A tyrosine, set just after a proline in a surface loop, marks this site on the gamma-glutamylcyclotransferase AIG2-like domain-containing protein of Candidatus Heimdallarchaeota archaeon LC_3. The binder is a 90-residue helical minibinder. Nothing here is assayed: every structure and every effect on binding is a model's prediction.

Target, possibly one domain of the protein: MNIKSDNILLAVYGTLKYGYYNHTKYLRGVNPVFEGYINIKGVLITNGSYPLLIGSKNYSNIYIEVYSLSQNLIYELDALEAPYNLHRESVEISELKKSVDIYLGPIMPIPEDFILVKNGNWQSTKPFREIR

Starting binder: MEEISPQWRRAAERLVESAREYAKELSREELEELLSDKDGPSIFELASGRPGIDKEAIRKALETNPEYRKFFEYFVEKMIAVLEEELKKQ

Here is the predicted structure of the unmutated complex.
Amino acid sequence: MNIKSDNILLAVYGTLKYGYYNHTKYLRGVNPVFEGYINIKGVLITNGSYPLLIGSKNYSNIYIEVYSLSQNLIYELDALEAPYNLHRESVEISELKKSVDIYLGPIMPIPEDFILVKNGNWQSTKPFREIR
Amino acid sequence: MEEISPQWRRAAERLVESAREYAKELSREELEELLSDKDGPSIFELASGRPGIDKEAIRKALETNPEYRKFFEYFVEKMIAVLEEELKKQ
């Protein structure tokens, strides 16, 4: 038994999570295959409207949902995320015993209007439409 | 010869569709400003709903990834048409 459709496992931590607008736009009706906290080299930050996971020498415990997605959808998400300096990286997550892709930014200073997400589980603190 | 691939075209069209309702909410002045400057990053923010685009990241992607460049140019072109149509309704 060889090769079937090879979906990509994508860990999401922000507006693609269930209950947020990019989930409705891109993942409507798709159930996660896993959700929970993972430990990853990076730090989760937010401006209240959306988060970024940026690179770090330190590990953070972050809450993610994992989806099995087609390559076509992955192209759409890559297009969505690239302007925010996020690229897909493949990481091995011990809790899953699998390689999982996640959108990750470089090691960089925290931008002026961003703060740490202390509990690792991002939730919006600004109304979606207030920002425009 | 160098045409956008179907998957990148679909990605652009998804973003354009996402932005149509937001474009209807823009004032005449906002539409005129976007159309005058035709600033791709600002137009993308309309589609993504997320302010604070990393302009250096976009510049690097456009320089180093031909498929992304074709996608972005196609997206901006389609969005300008959407914005022009909305401006005519004002």

Binder helix 1 initially lies against the target's helical residues K25, Y26, Y75 and E76, while helix 3 and the following loop meet the target's P83 and Y84. Each step edits the best binder so far, called the baseline.

## Step 1: Y22N + I53V

Carrying Y22N + I53V, the binder is predicted to outperform the starting design. In helix 1, position 22 trades an aromatic contact with target F128 for a smaller, polar side chain against target R129. In the loop, valine keeps isoleucine's contacts with target P83 and Y84. Asparagine may suit a charged neighbor, though neither edit is tested alone. Both enter the baseline.

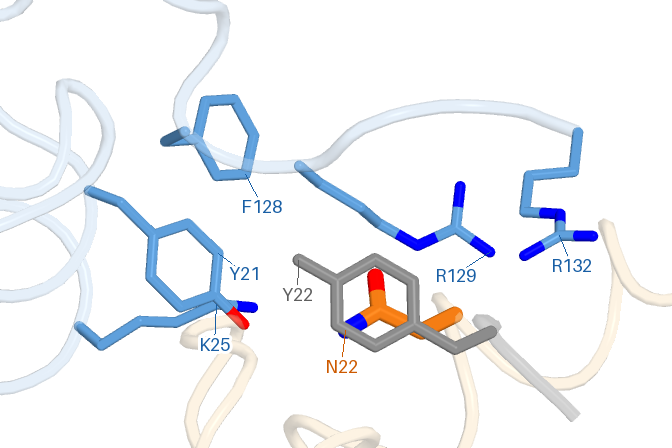
Y22N near target Y21, F128 and R129, with the old side chain gray, the new one orange and target residues blue. Here and below, any dashes link polar atoms that lie close in one sampled model; the text goes by what most predictions agree on, which may be fewer bonds.

## Step 2: N22F + V53I + D54N

Grafting N22F + V53I + D54N onto the baseline loosens its predicted grip. Binder F22 leaves target R129 for Y21 and F128, and I53 touches the same residues as valine. In the loop, N54 keeps the backbone hydrogen bond to target P83 but loses aspartate's contact and hydrogen bond with target N85. The new aromatic contacts may not repay that loss. The baseline stands.

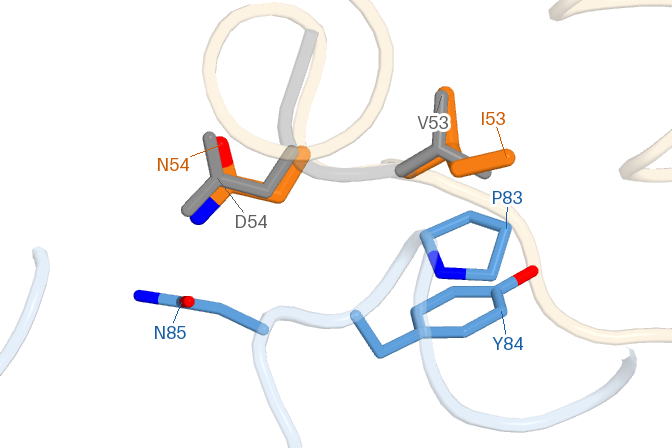
D54N and V53I beside target P83, Y84 and N85.

## Step 3: Q7E + W8L + A11M

For the Q7E + W8L + A11M variant, predicted affinity declines sharply. All three sit in helix 1. Binder E7 only grazes target Y75, where glutamine rested, L8 gives up tryptophan's contact with target A79, and M11 stays against target E76. Binder R14 also loses its hydrogen bond to the target's K25 backbone. Contacts gained elsewhere, including a salt bridge from binder E30 to target R132, apparently cannot offset a less settled helix. The edits are dropped.

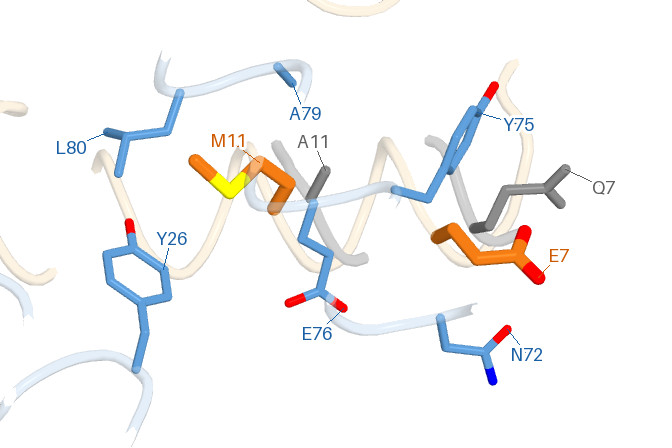
A11M and Q7E facing target N72, Y75, E76 and A79.

## Step 4: N22W + S48L

N22W + S48L likely disfavors complex formation, and strongly. Before the edits, binder N22 touches target R129, and S48 in helix 3 hydrogen-bonds to target Y84. Afterward the model cannot place the binder reliably, so there are no new contacts to read. Both side chains grow and leucine has no hydroxyl, making crowding or a lost bond plausible. Neither edit is kept.

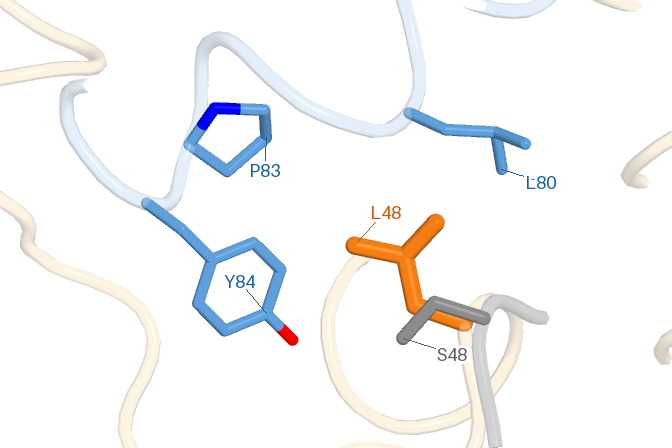
S48L near target L80, P83 and Y84.

## Step 5: R10E + A47S + D54E

With R10E + A47S + D54E, predicted affinity falls far below the baseline. The charge reversal at 10 and the serine at 47 remove only faint contacts, with target E76 and Y21 respectively. Binder E54, however, loses aspartate's hydrogen bonds to target P83 and N85. The binder shifts, and its R14 leaves target K25 and Y26. Glutamate preserves the charge at 54, so length may matter there, although E10 could also be repelled by target E76. The baseline is unchanged.

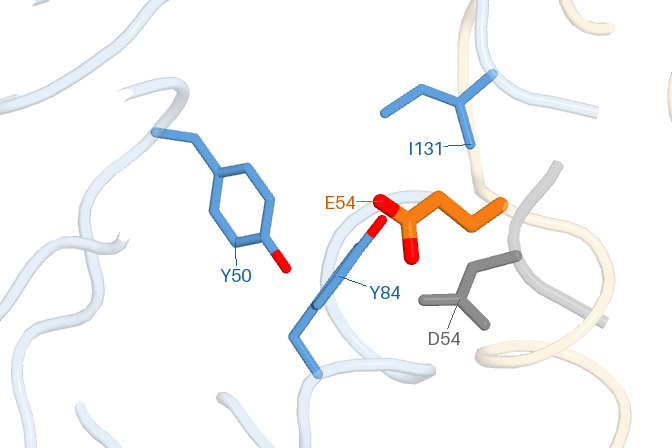
D54E near target Y50, Y84 and I131, with the old binder laid onto the new pose.

## Step 6: L26F + D54L + F71Y

In the modelled complex, L26F + D54L + F71Y greatly reduces affinity. Binder F26 newly reaches target R129 from its loop, and Y71 in helix 5 keeps the contact with target A79. Leucine at 54 loses aspartate's whole hold on target P83, Y84 and N85, while binder F44 and V53 let go of target L80 and P83 respectively. A short polar residue at 54 probably helps seat this region. All three edits are discarded.

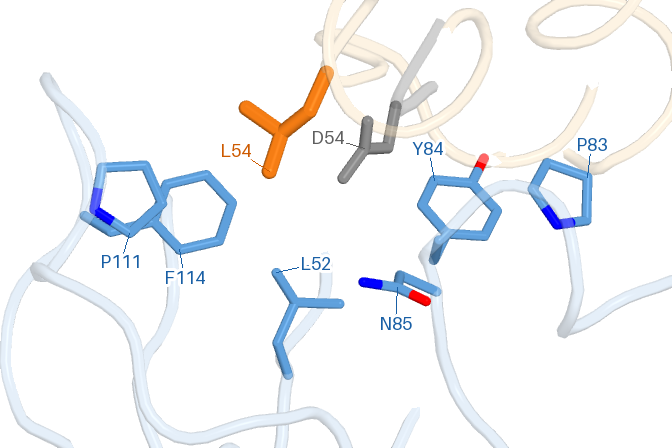
D54L among target L52, P83, Y84 and N85.

## Step 7: E25R + S48T + R50E

The binder carrying E25R + S48T + R50E is predicted to underperform the baseline by a wide margin. In helix 1, R25 loses glutamate's light touch on target R129 and I131. Binder T48 preserves the hydrogen bond to target Y84 and adds contact with L80. In the loop, E50 stays against target Y50 and Y84 but forfeits arginine's salt bridge to target E81 and hydrogen bond to the L80 backbone. Both charge reversals put like charges near each other, a likely cost. None is carried forward.

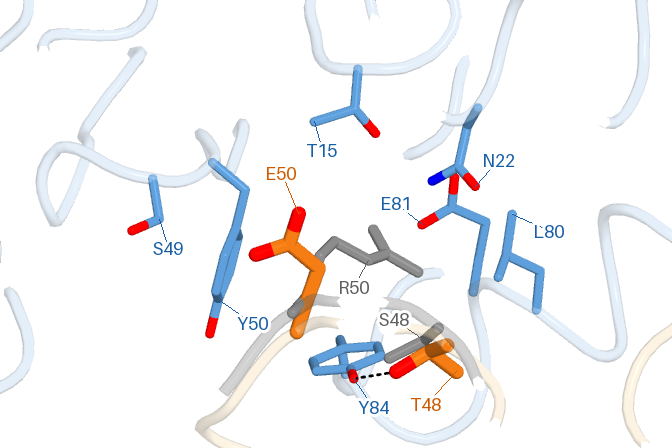
R50E and S48T near target Y50, L80, E81 and Y84.

## Step 8: W8Y + S48A + I58L

Adding W8Y + S48A + I58L improves the baseline's predicted grip. Binder Y8 touches target A79 more lightly than tryptophan did, and L58 in helix 4 keeps the contact with target P83. Binder A48 gives up serine's hydrogen bond to target Y84 but still rests on the ring, and its backbone now bonds to target N22.

The backbone of binder A47 also bonds to target Y21, and binder P51 reaches target S49, though binder S18 loses its bond to Y21. A small, helix-favoring alanine may let helix 3 settle closer, but the credit belongs to the group. This becomes the baseline.

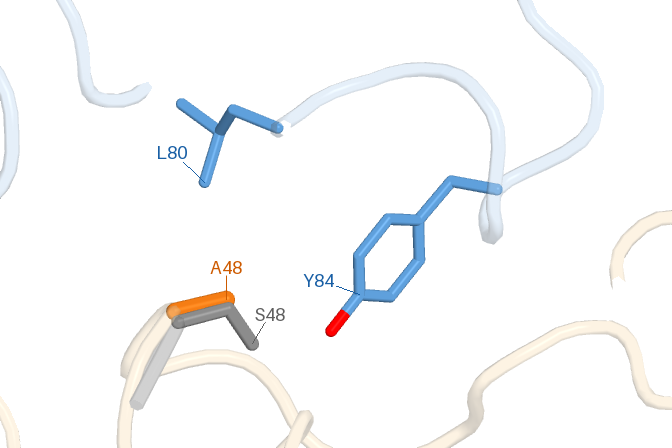
S48A beside target L80 and Y84.

## Step 9: A11Q + R50M

For A11Q + R50M, computed affinity drops steeply. Binder Q11 loses alanine's contact with target E76. Binder M50 loses everything arginine held, including target T15, Y50, L80, E81 and Y84, and the binder moves. Methionine is long but cannot form a salt bridge or donate a side-chain hydrogen bond, which may explain the loop's release. The baseline stays.

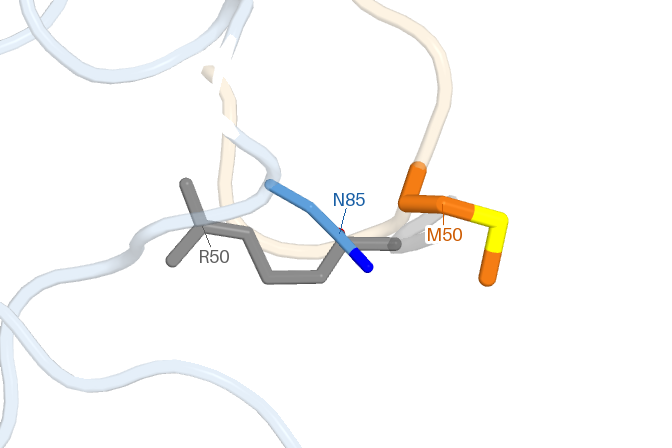
R50M with target N85, the old binder laid onto the new pose.

## Step 10: V53I + F71M

V53I + F71M likely leaves complex formation about the same. Isoleucine covers target P83 and Y84 as valine does, while methionine only brushes target A79. Elsewhere, binder S18 bonds to target Y21 and binder E33 pairs with target R132. Both positions seem to tolerate these hydrophobic swaps, unless their effects cancel. The baseline keeps V53 and F71.

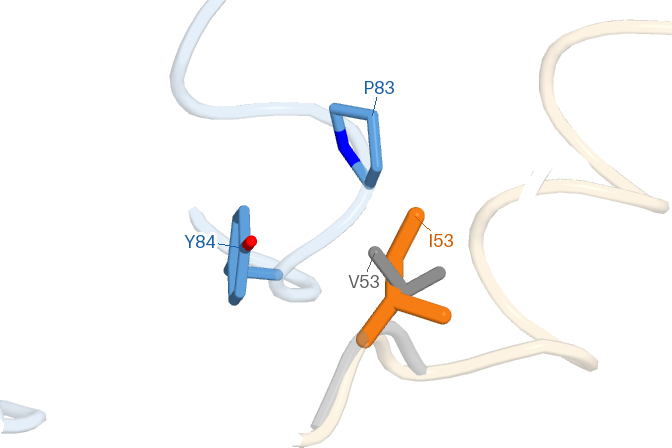
V53I against target P83 and Y84.

## Step 11: E25Y + L58Y

E25Y + L58Y brings a predicted decline from the baseline. Position 25 loses its backbone hydrogen bond to target R129, and the tyrosine at 58 makes only slight contact with target P83. Binder R10 also leaves target E76, although binder S18 and D54 gain hydrogen bonds. Neither ring finds a useful surface, and a compact aliphatic residue may fit the proline better. Both edits are set aside.

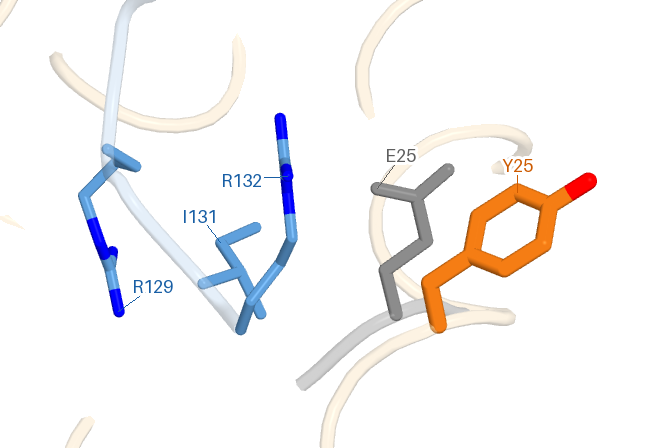
E25Y near target R129, I131 and R132.

## Step 12: E21Q + R50Q

E21Q + R50Q is predicted to reduce affinity. In helix 1, Q21 loses only a marginal contact with target K25. Binder Q50 stays against target Y50 and Y84 and hydrogen-bonds to target T15 and N22, but arginine's links to target L80 and E81 are gone, as are the backbone bonds from binder A47 and A48. Glutamine's polarity may replace part of arginine's role, which would fit a milder decline than with glutamate or methionine. The baseline holds.

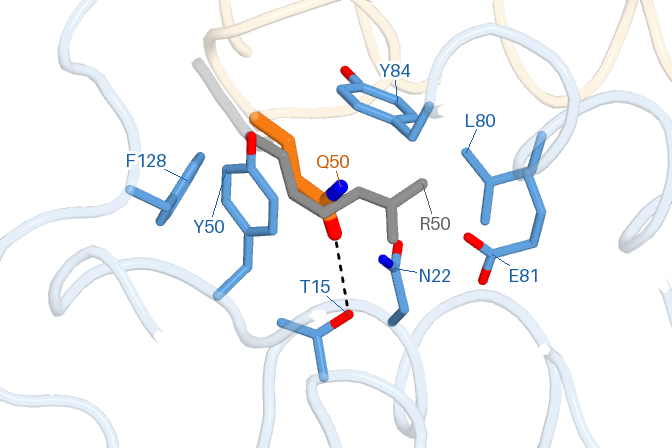
R50Q among target T15, N22, Y50, E81 and Y84.

## Step 13: E25K + F44H + R69A

With E25K + F44H + R69A, the binder is expected to bind far less well than the baseline. Binder K25 loses the backbone bond to target R129, and position 69 in helix 5 is away from the target before and after. In helix 3, H44 keeps phenylalanine's contacts with target L80, P83 and Y84 and adds a hydrogen bond to the L80 backbone, yet binder A47 and A48 lose their backbone bonds. Burying a polar ring on this hydrophobic patch may be costly, as may lysine near target R129. The edits are dropped.

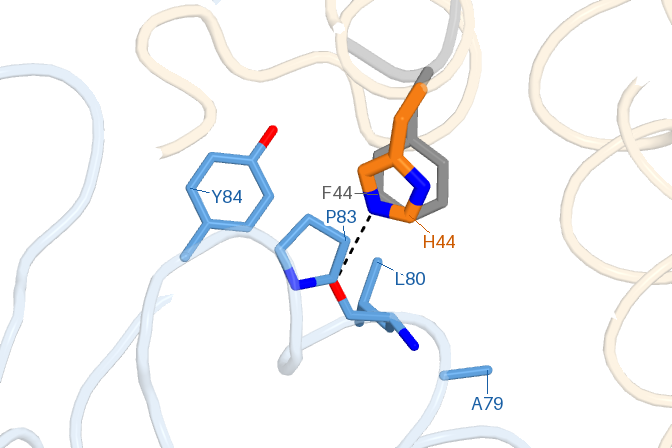
F44H against target L80, P83 and Y84.

## Step 14: R10E + R14W

Grafting on R10E + R14W greatly loosens the predicted grip. Binder R10 had rested on target N72 and E76, whereas glutamate merely skims target Y75. Binder W14 bonds to target N72 and touches Y75 and E76, but gives up arginine's E76 salt bridge, K25 backbone bond and Y26 contact. The binder shifts. Removing both positive charges beside target E76 probably unseats helix 1, and the baseline is retained.

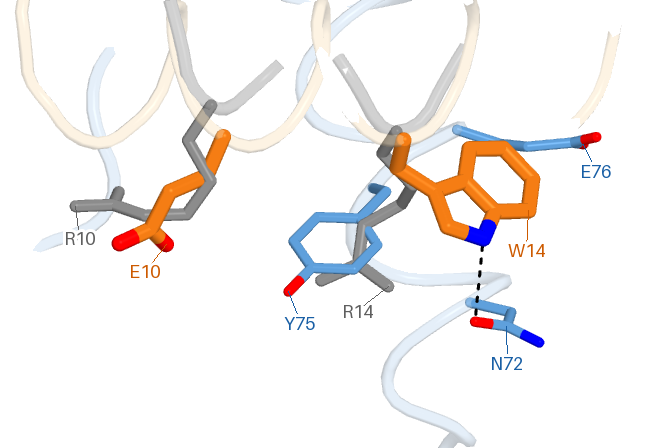
R14W and R10E near target N72, Y75 and E76, with the old binder laid onto the new pose.

## Step 15: A11R + E25D

For the A11R + E25D variant, modelled affinity declines. Binder R11 touches target Y75 as well as E76 but forms no salt bridge, and binder Q7 loses its own contact with Y75. Binder D25 keeps the negative charge yet loses the backbone bond to target R129, and binder N22 and A47 lose their bonds to target Y21. Extra bulk at 11 may disturb how the helix lies. Neither edit is adopted.

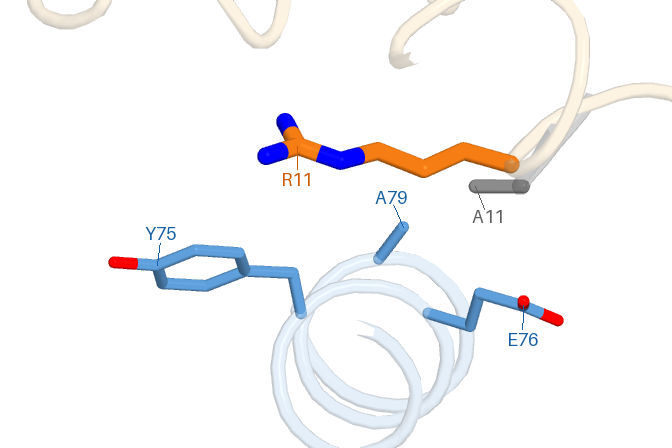
A11R facing target Y75, E76 and A79.

## Step 16: A47V + G49A

A47V + G49A likely weighs heavily against complex formation. In the baseline, binder A47 bonds to target Y21 through its backbone, and G49 sits lightly against target Y21 and F128. The variant has no trustworthy modelled position. Branched valine may crowd the end of helix 3, or the loop may need glycine's backbone freedom. The baseline remains.

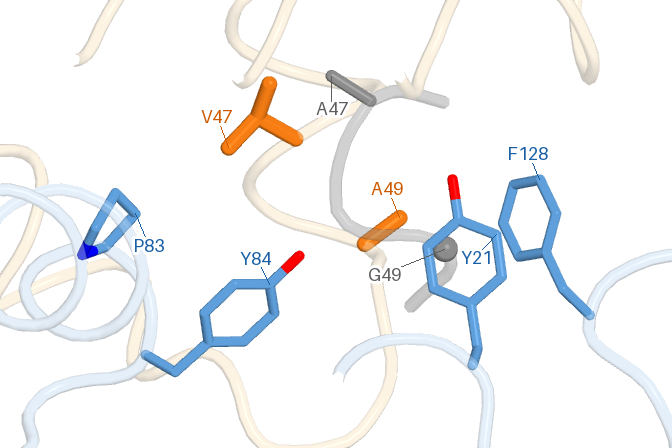
A47V and G49A near target Y21, Y84 and F128, with the variant laid onto the earlier design's pose.

## Step 17: F44E + R50L

F44E + R50L gives a large predicted decline from the baseline. A charge replaces the ring that covered target L80, P83 and Y84, and a hydrocarbon replaces the arginine paired with target E81. The model finds no reliable placement, so new contacts are unknown, but each edit plausibly mismatches its surroundings. Both are discarded.

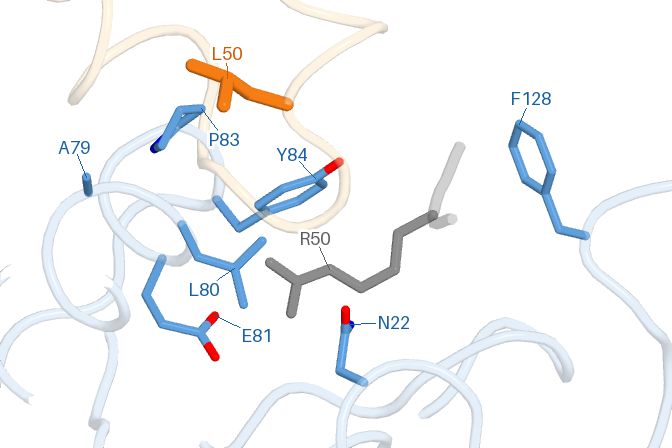
R50L near target L80, E81 and Y84, with the variant laid onto the earlier design's pose.

## What the target wants

The best design comes from step 8 and carries W8Y + Y22N + S48A + I53V + I58L. It is predicted to bind far better than the start, with a confidently modelled interface.

Final binder: MEEISPQYRRAAERLVESARENAKELSREELEELLSDKDGPSIFELAAGRPGVDKEALRKALETNPEYRKFFEYFVEKMIAVLEEELKKQ

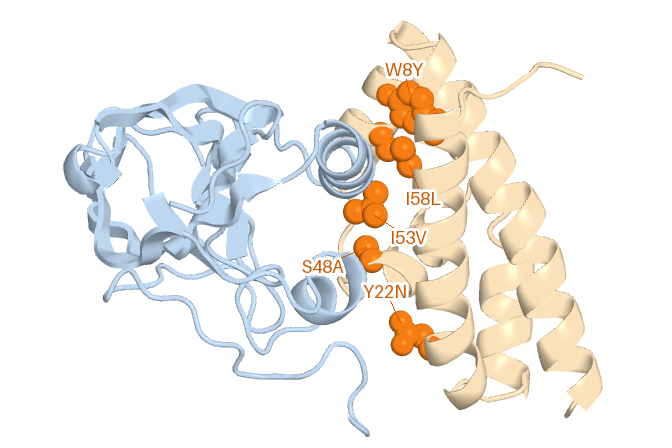
The final complex, with the target pale blue, the binder pale orange and side chains that differ from the start as orange spheres.

Because every step combines edits, preferences at single positions are inferences. The predictions favor a hydrophobic cover over target L80, P83 and Y84, built from phenylalanine at binder position 44, valine or isoleucine at 53 and an aliphatic residue at 58. Beside it, they favor binder R50 reaching target E81 and the L80 backbone, and a short aspartate at 54 against target P83 to N85. Binder Y68 and F71 extend the interface over target A79.

Small residues are favored at binder positions 47 to 49, where the backbone meets target Y21 and N22. On helix 1, the predictions favor R10 and R14 near target E76, alanine at 11, asparagine at 22 and glutamate at 25 near target R129. They argue against replacing those arginines or R50, putting a polar residue at 44, lengthening 54, or adding bulk at 11 and 47 to 49.